Designing a minibinder for a PAS domain-containing protein

The target is a PAS domain-containing protein from Paenibacillaceae.

Target sequence: MSKETKVTYEYLKRMNVEQSDAVIKVDLNKIIRKMLTNYADLLMADRFYNKYVLLCCLDMNGEFIYLCPNHSKVIGFAAEELIGKKGYDMIHPDDVKRVNHFIVEVLSSKQPKEITYRIKHKQGGYVTVQSVCMPYLVEDRAAAIICFSNNL

Starting binder sequence: MTLEEASRKLLESFAGFLNFILSESLKEFKPSDGDDEDDFKEFLEKKLEENKDELLGELSKLIKDFSDAFERLRRR

In silico complex, binder last:
Amino acid sequence: MSKETKVTYEYLKRMNVEQSDAVIKVDLNKIIRKMLTNYADLLMADRFYNKYVLLCCLDMNGEFIYLCPNHSKVIGFAAEELIGKKGYDMIHPDDVKRVNHFIVEVLSSKQPKEITYRIKHKQGGYVTVQSVCMPYLVEDRAAAIICFSNNL
Amino acid sequence: MTLEEASRKLLESFAGFLNFILSESLKEFKPSDGDDEDDFKEFLEKKLEENKDELLGELSKLIKDFSDAFERLRRR
């Protein structure tokens, strides 16, 4: 293996299986957040996207690692207020079990799936959203859950 | 195209882009003694910036399909 190939292998193996002496260990959540920030910035720079993009990402602990800026317009919370908090704390109590079952289905199927549910607004009450969520897979293991959503 | 299909394509574009950037960064990164993790993060950010315009070129069609599907859903 070349030096570059070895680094790639050890990095990816850190995410899935403990391996021999890894040269580099990185926090994949921070990399995913950085990538999603750049991806959302590109989407928002395009003249067609701005009205429709609610992009967020949760880690495997169910904590927000990224929310795009449009969330402040739709649910009133800035991304910085929600980063690190549990996604389920934002869900209407009557929807929590159904959303939890949905997340299990997304992870087990490894396919995009759609759900409609209610999330908190900072000013009070709830907002109904339709979300399509899928896992981001690294070597066939989920590293995050990514969702595109829209306000109904 | 349904909103689910359009969203899937956008998510797949993200995953493909992320994996491309990670793979290229790991091929090109030259580890040194010391703080290789911080050096790799800086290198990764440089590769992300260098490839932004290529990603945007790929996204134009996907964004249109998403917008069309979203508008159909909101009209229901």

All structures and binding effects described here are predicted by computation, and none has been measured.

1. What do R8E and D35S do to the starting binder? Predicted affinity decreases. Binder Arg8, in the first helix, rests against target Pro112, while Asp35 in the binder's loop has no stable partner. The mutant cannot be placed reliably on the target, so its contacts are unknown. The starting binder remains the incumbent, the best design so far, on which each new design is built.

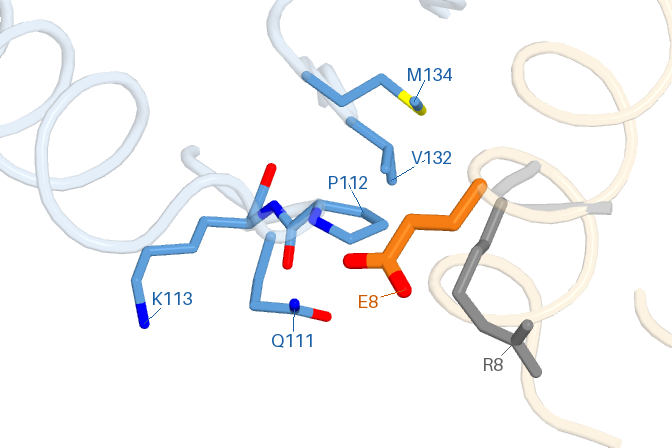
R8E is overlaid on the incumbent's pose near target Pro112 and Lys113, with the old side chain gray, the new one orange and target residues blue. Each close-up shows one of several predicted models, with close polar atoms joined by dashes; a bond that most other predictions lack is treated as absent in the text.

2. How does the binder fare with E4R and L26K? It is a poorer predicted binder. In the first helix, Glu4 lies near the like-charged target Glu114, and Leu26 touches target Val7. Arginine could relieve the repulsion, but lysine brings a charge to a nonpolar contact. No dependable pose emerges to show either effect.

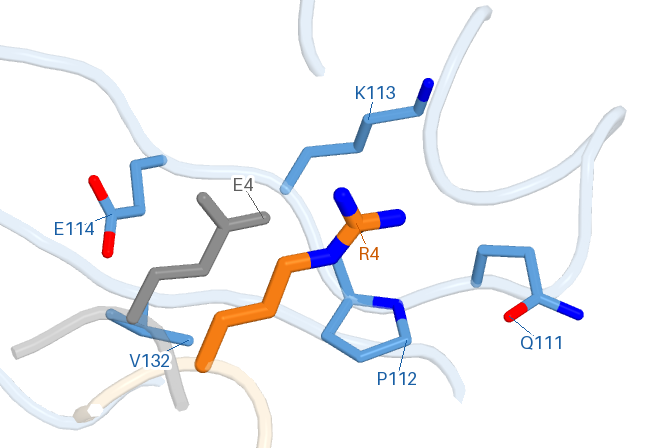
E4R is shown with target Lys113, Glu114 and Val132.

3. What if L26K is paired with E28D instead? This pair is predicted to impair binding. Binder Glu28 has no lasting target contact, and the mutant's placement is uncertain. Both designs containing L26K lose ground, which suggests that lysine is a poor neighbor for target Val7, although neither tests it alone.

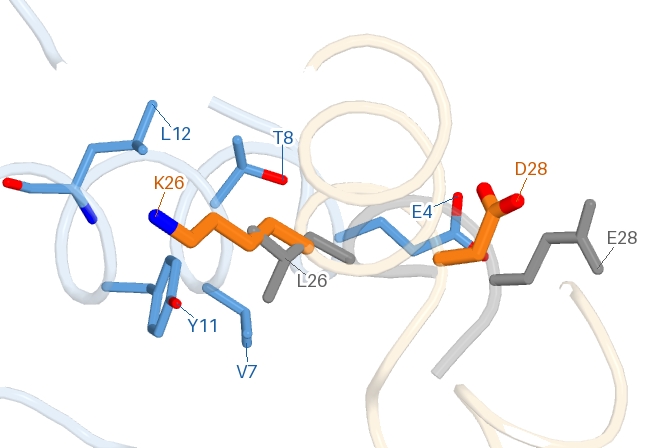
L26K and E28D are laid onto the incumbent's pose near target Val7 and Tyr11.

4. Do N19P and I63F help or hurt? They are expected to hurt. Binder Asn19 hydrogen-bonds to target Tyr136, and Ile63, in the binder's second helix, sits against target Leu43, Asp46 and Phe48. Proline cannot make that side-chain bond and tends to disrupt helices. It is a plausible cause, but without a credible pose the role of phenylalanine stays open.

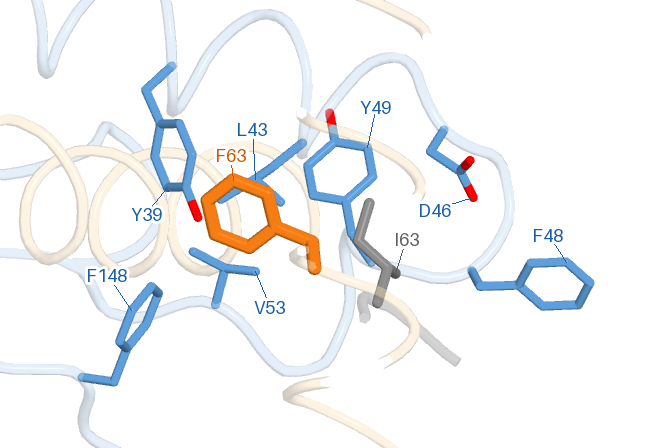
I63F is superimposed on the incumbent's pose beside target Leu43, Asp46 and Phe48.

5. What follows from P31F, E37I and L56N? The combination is computed to be unfavorable. In the incumbent, loop residue Pro31 meets target Val23, while Glu37 and Leu56 of the second helix meet target Val26 and Leu42, respectively. Losing proline may loosen the loop, and polar asparagine is a poor substitute in a contact between leucines. The new contacts cannot be established.

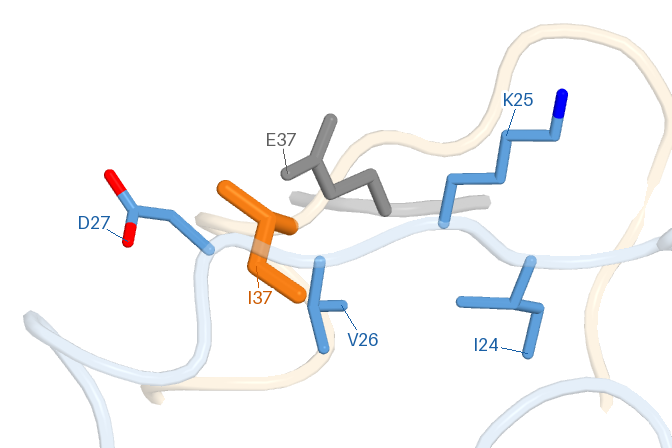
E37I is drawn on the incumbent's pose near target Lys25, Val26 and Asp27.

6. How do F14Y, L73F and R74L affect binding? Together they decrease predicted affinity. Phe14, in the binder's first helix, nestles among target Leu36, Tyr39 and Ile146. Near the binder's end, Leu73 only grazes target Gln130 and Leu152, and Arg74 has no regular partner. Tyrosine would add a hydroxyl to largely nonpolar surroundings, a possible cost that the unresolved pose cannot confirm.

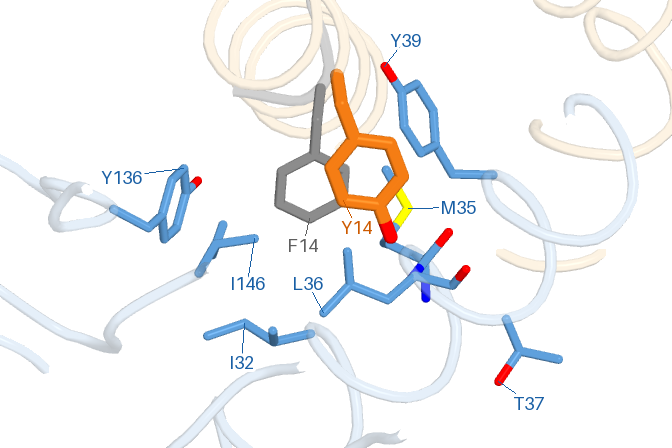
F14Y is overlaid on the incumbent's pose among target Leu36, Tyr39 and Ile146.

7. What happens when F14Y comes with L10V? The result is a poorer predicted binder, with no trustworthy pose. Binder Leu10 lies against target Phe148, one helical turn from binder Phe14. Valine is shorter and less suited to a helix, but its effect cannot be separated from that of tyrosine.

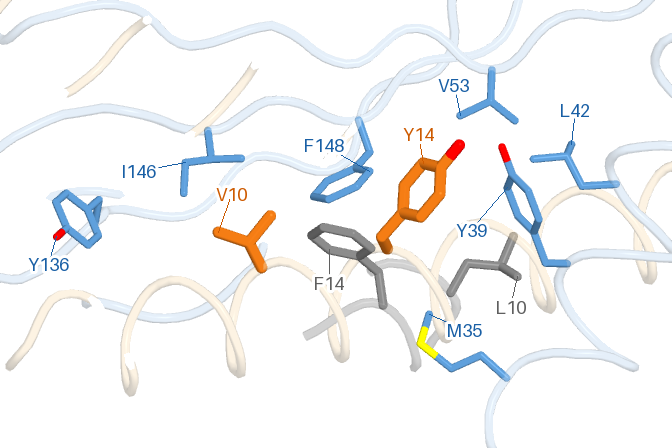
F14Y and L10V appear with target Tyr39, Ile146 and Phe148.

8. And what of F14Y with L26V? These mutations are predicted to impair binding. Valine shortens the side chain that reaches target Val7, and the complex is again uncertain. Since F14Y recurs in three unfavorable designs, the patch around target Leu36 and Ile146 probably prefers phenylalanine, though the accompanying mutations may contribute.

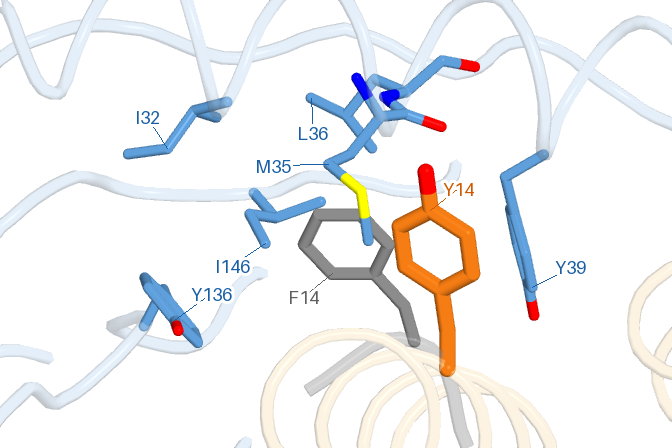
F14Y is placed on the incumbent's pose beside target Met35, Leu36 and Ile146.

9. What is the effect of E4D and L44I? The pair is expected to hurt. Aspartate keeps the negative charge that lies near target Glu114. Isoleucine keeps the hydrophobic character of binder Leu44, which touches target Ile31 from the second helix, but branches closer to the backbone. Shape may matter here, although no reliable pose is available to explain the loss.

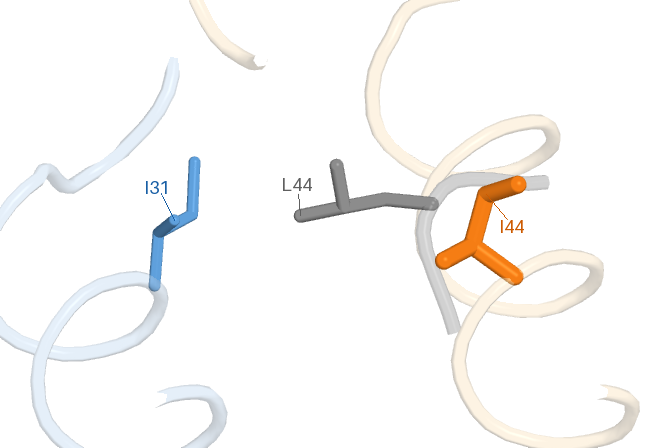
L44I is laid onto the incumbent's pose next to target Ile31.

10. Where do A15L, E37N and E49D lead? Predicted affinity decreases. Binder Ala15 just brushes target Tyr136, binder Glu37 leans on target Val26, and binder Glu49 makes no consistent contact. Leucine might crowd the tyrosine, or asparagine might weaken the second helix, but the mutant's position is too uncertain to tell.

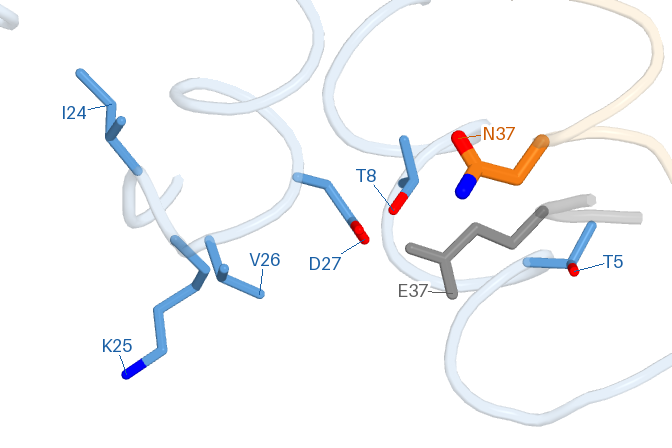
E37N is shown near target Ile24, Val26 and Asp27.

11. How does a design with K27E and F70I compare? Predicted affinity is about unchanged, so the incumbent stays. Binder position 27 has no steady partner with either charge. Late in the second helix, Phe70 touches target Tyr52 and Asn150, whereas Ile70 touches target Asn50 and Asn150. Binder Arg74 also gains a hydrogen bond to target Asn151. The aromatic ring seems replaceable in this setting.

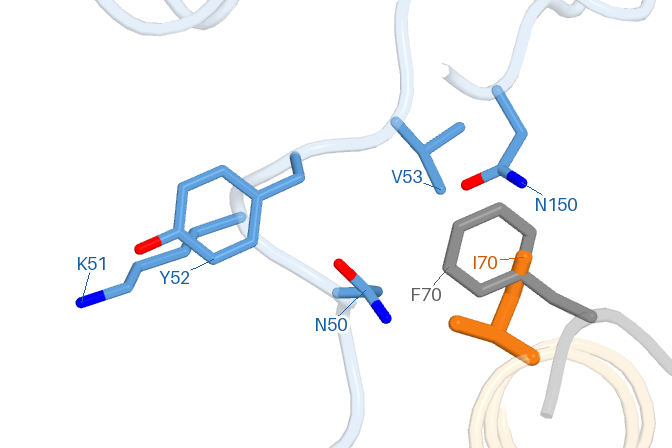
F70I is shown with target Asn50, Tyr52 and Asn150.

12. What comes of K41L and I63Y, both in the second helix? Predicted affinity increases greatly, and this design becomes the incumbent. Binder Lys41 hardly reaches target Lys30, but Leu41 settles against target Lys30, Ile31 and Lys34, where the lysines' carbon chains can offer nonpolar surface. Binder Tyr63 keeps the contact with target Leu43 and trades those with Asp46 and Phe48 for a hydrogen bond to the backbone of target Asn50. Elsewhere, binder Glu37 gains a salt bridge to target Lys30 and binder Asn19 bonds to the backbone of target Leu137, while binder Phe70 leaves target Tyr52. Either mutation, or both, could account for the gain.

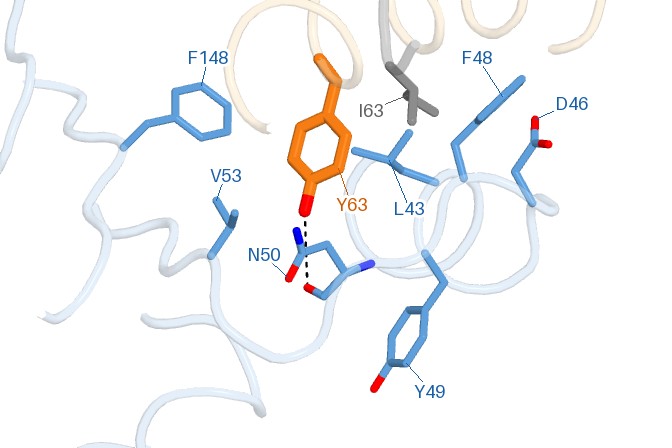
I63Y appears among target Leu43, Asp46, Phe48 and Asn50.

13. With Leu41 and Tyr63 carried forward, what do F29I, E37F and E45K do? They are computed to be strongly unfavorable. In the incumbent, loop residue Phe29 contacts target Val7 and Ile24, while binder Glu37 and Glu45 form salt bridges with target Lys30 and Lys34. The mutations remove both negative charges and put a positive one in place of Glu45. Lost charge pairing is a likely explanation, though the mutant yields no convincing pose.

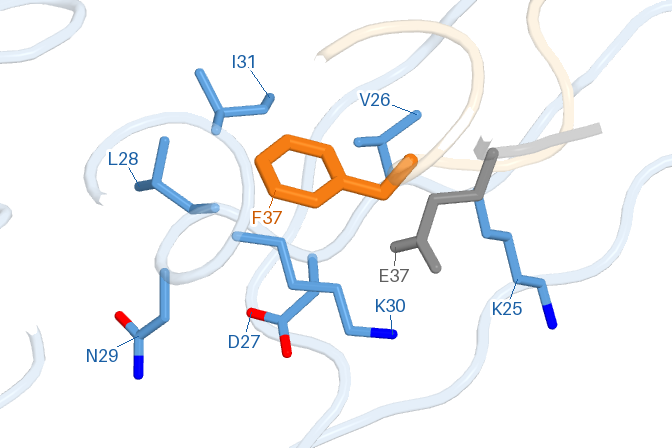
E37F is superimposed on the incumbent's pose near target Val26, Asp27 and Lys30.

14. How does the incumbent respond to S7K, L44F and F66Y? The set is predicted to improve binding, and all three mutations are kept. In the first helix, Ser7 touches only target Val132. The longer Lys7 retains that contact, reaches target Phe148 and Ser149, forms a salt bridge with target Glu114, and hydrogen-bonds to target Asn150 and the Gln130 backbone. Binder Phe44 keeps target Ile31 and Met35 but loses Lys34, and binder Tyr66 keeps target Phe148 but loses Val53. The pose shifts: binder Leu3 now meets target Asn150 and the backbone of binder Leu10 bonds to target Tyr39, while the bond to target Leu137 is among the contacts lost. The lysine's new contacts are suggestive, but no design isolates its contribution.

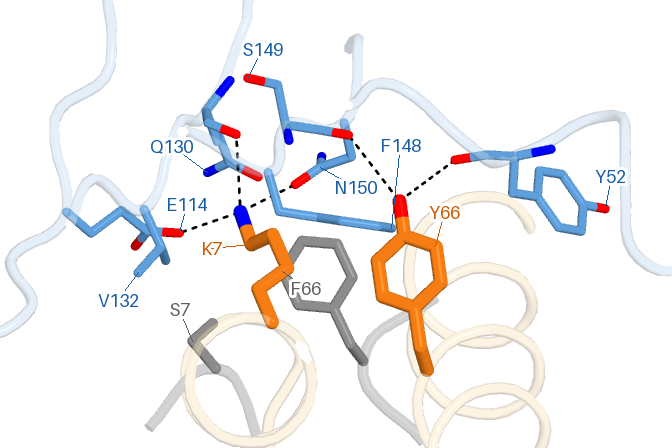
S7K and F66Y are shown with target Glu114, Gln130, Phe148 and Asn150.

15. What changes with L18M, N19S and D35I? This is a much poorer predicted binder than the new incumbent. In the first helix, Met18 keeps leucine's contacts with target Met35 and Tyr136, reaches target Tyr39 and bonds through its backbone to Tyr136. Binder Ser19 hydrogen-bonds to the backbone of target Leu137 instead of to Tyr136, and binder position 35 loses its faint contact with target Ile24. These local changes hardly explain the drop. However, the pose also shifts, breaking binder Lys7's salt bridge to target Glu114 and parting binder Leu3 from target Asn150. A new bridge from binder Arg8 to target Glu114 apparently does not compensate.

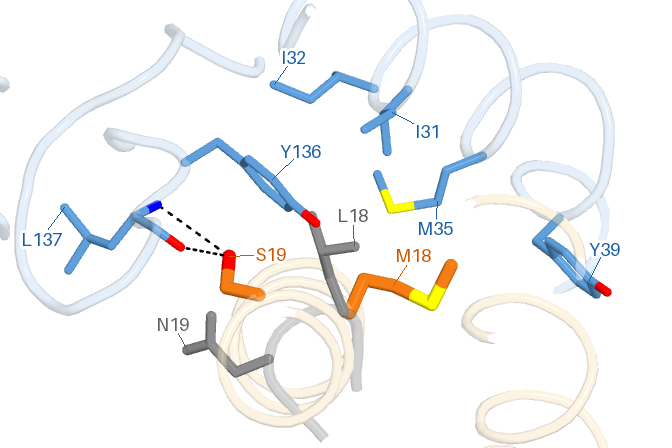
L18M and N19S are shown beside target Met35, Tyr136 and Leu137.

16. What do L10V and D36T bring? They leave predicted affinity much the same and are not kept. Binder Val10 still touches target Phe148, though the backbone hydrogen bond to target Tyr39 disappears, as does the contact between binder Leu22 and target Ile31. Binder loop position 36 skims target Ile24 either way. The lost contacts appear to matter little here.

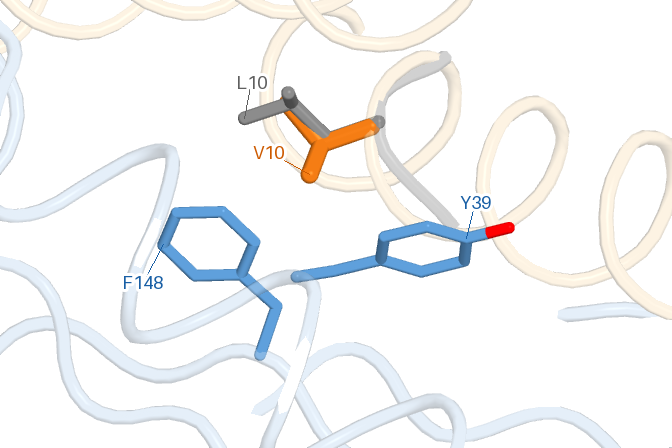
L10V is shown with target Tyr39 and Phe148.

17. Which way do N19S, K64E and D68K move the prediction? Predicted affinity decreases. Binder Ser19 still hydrogen-bonds to target Tyr136 but no longer lies snugly against it as asparagine does. Binder positions 64 and 68 have no stable target contact before or after. Binder Leu3 and Lys7 lose touch with target Asn150 and Ser149, respectively. Serine may be too small, although the charge reversals could also act indirectly.

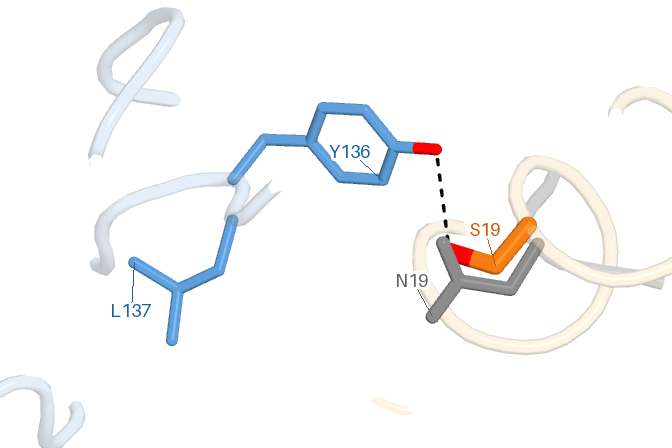
N19S appears next to target Tyr136 and Leu137.

18. How do L10V, L11F and S13F work out in the first helix? They are expected to hurt considerably. Binder Leu11 fits against target Val132, Cys133, Met134, Ile146 and Phe148, of which Phe11 retains only Met134 and Ile146. Binder Ser13 grazes target Tyr39, whereas Phe13 finds no steady partner. Binder Lys7 also loses its salt bridge to target Glu114. Binder Val10 still touches target Phe148 and is tolerated in design 16, so suspicion falls on the phenylalanines, especially a ring at position 11 that may be too bulky for these strands.

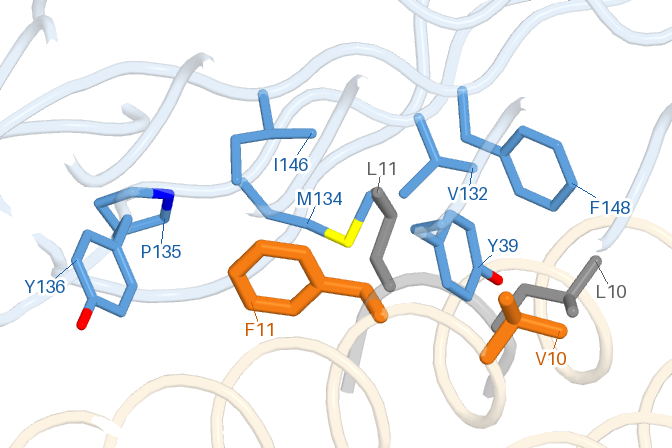
L11F and L10V are shown against target Val132, Met134, Ile146 and Phe148.

The best overall is design 14, which carries S7K, K41L, L44F, I63Y and F66Y and is a far better predicted binder than the start.

Final binder sequence: MTLEEAKRKLLESFAGFLNFILSESLKEFKPSDGDDEDDFLEFFEKKLEENKDELLGELSKLYKDYSDAFERLRRR

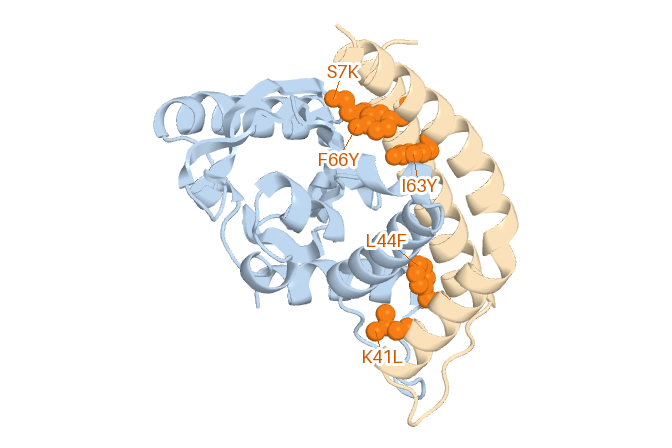
The final complex is shown with the target pale blue, the binder pale orange and the side chains that differ from the start as orange spheres.

For this target, the predictions favor a broad hydrophobic face with complementary charges around it. In the binder's first helix, that means leucine at 11 against the target strands bearing Val132, Met134 and Ile146, phenylalanine at 14 among target Leu36, Tyr39 and Ile146, and Leu18 and Asn19 beside target Tyr136. A long, positive side chain at binder position 7 pairs with target Glu114, a bridge missing from designs 15 and 18, both far poorer predicted binders.

In the second helix, the favored design has glutamates at 37 and 45 facing target Lys30 and Lys34, and nonpolar side chains at 41, 44 and 48 covering target Ile31 and Met35. Binder leucines 55, 56 and 59 extend this face over target Tyr39, Leu42 and Leu43. Binder Tyr63 finishes against target Leu43 and Val53 without its earlier hydrogen bond, so that bond seems optional. Binder positions 10 and 70 appear to tolerate smaller nonpolar residues.

The predictions argue against removing the paired glutamates, adding bulk at binder position 11 or a hydroxyl at 14, and placing proline or serine at 19 or lysine at 26. Each of these cautions is inferred from mutations made in combination.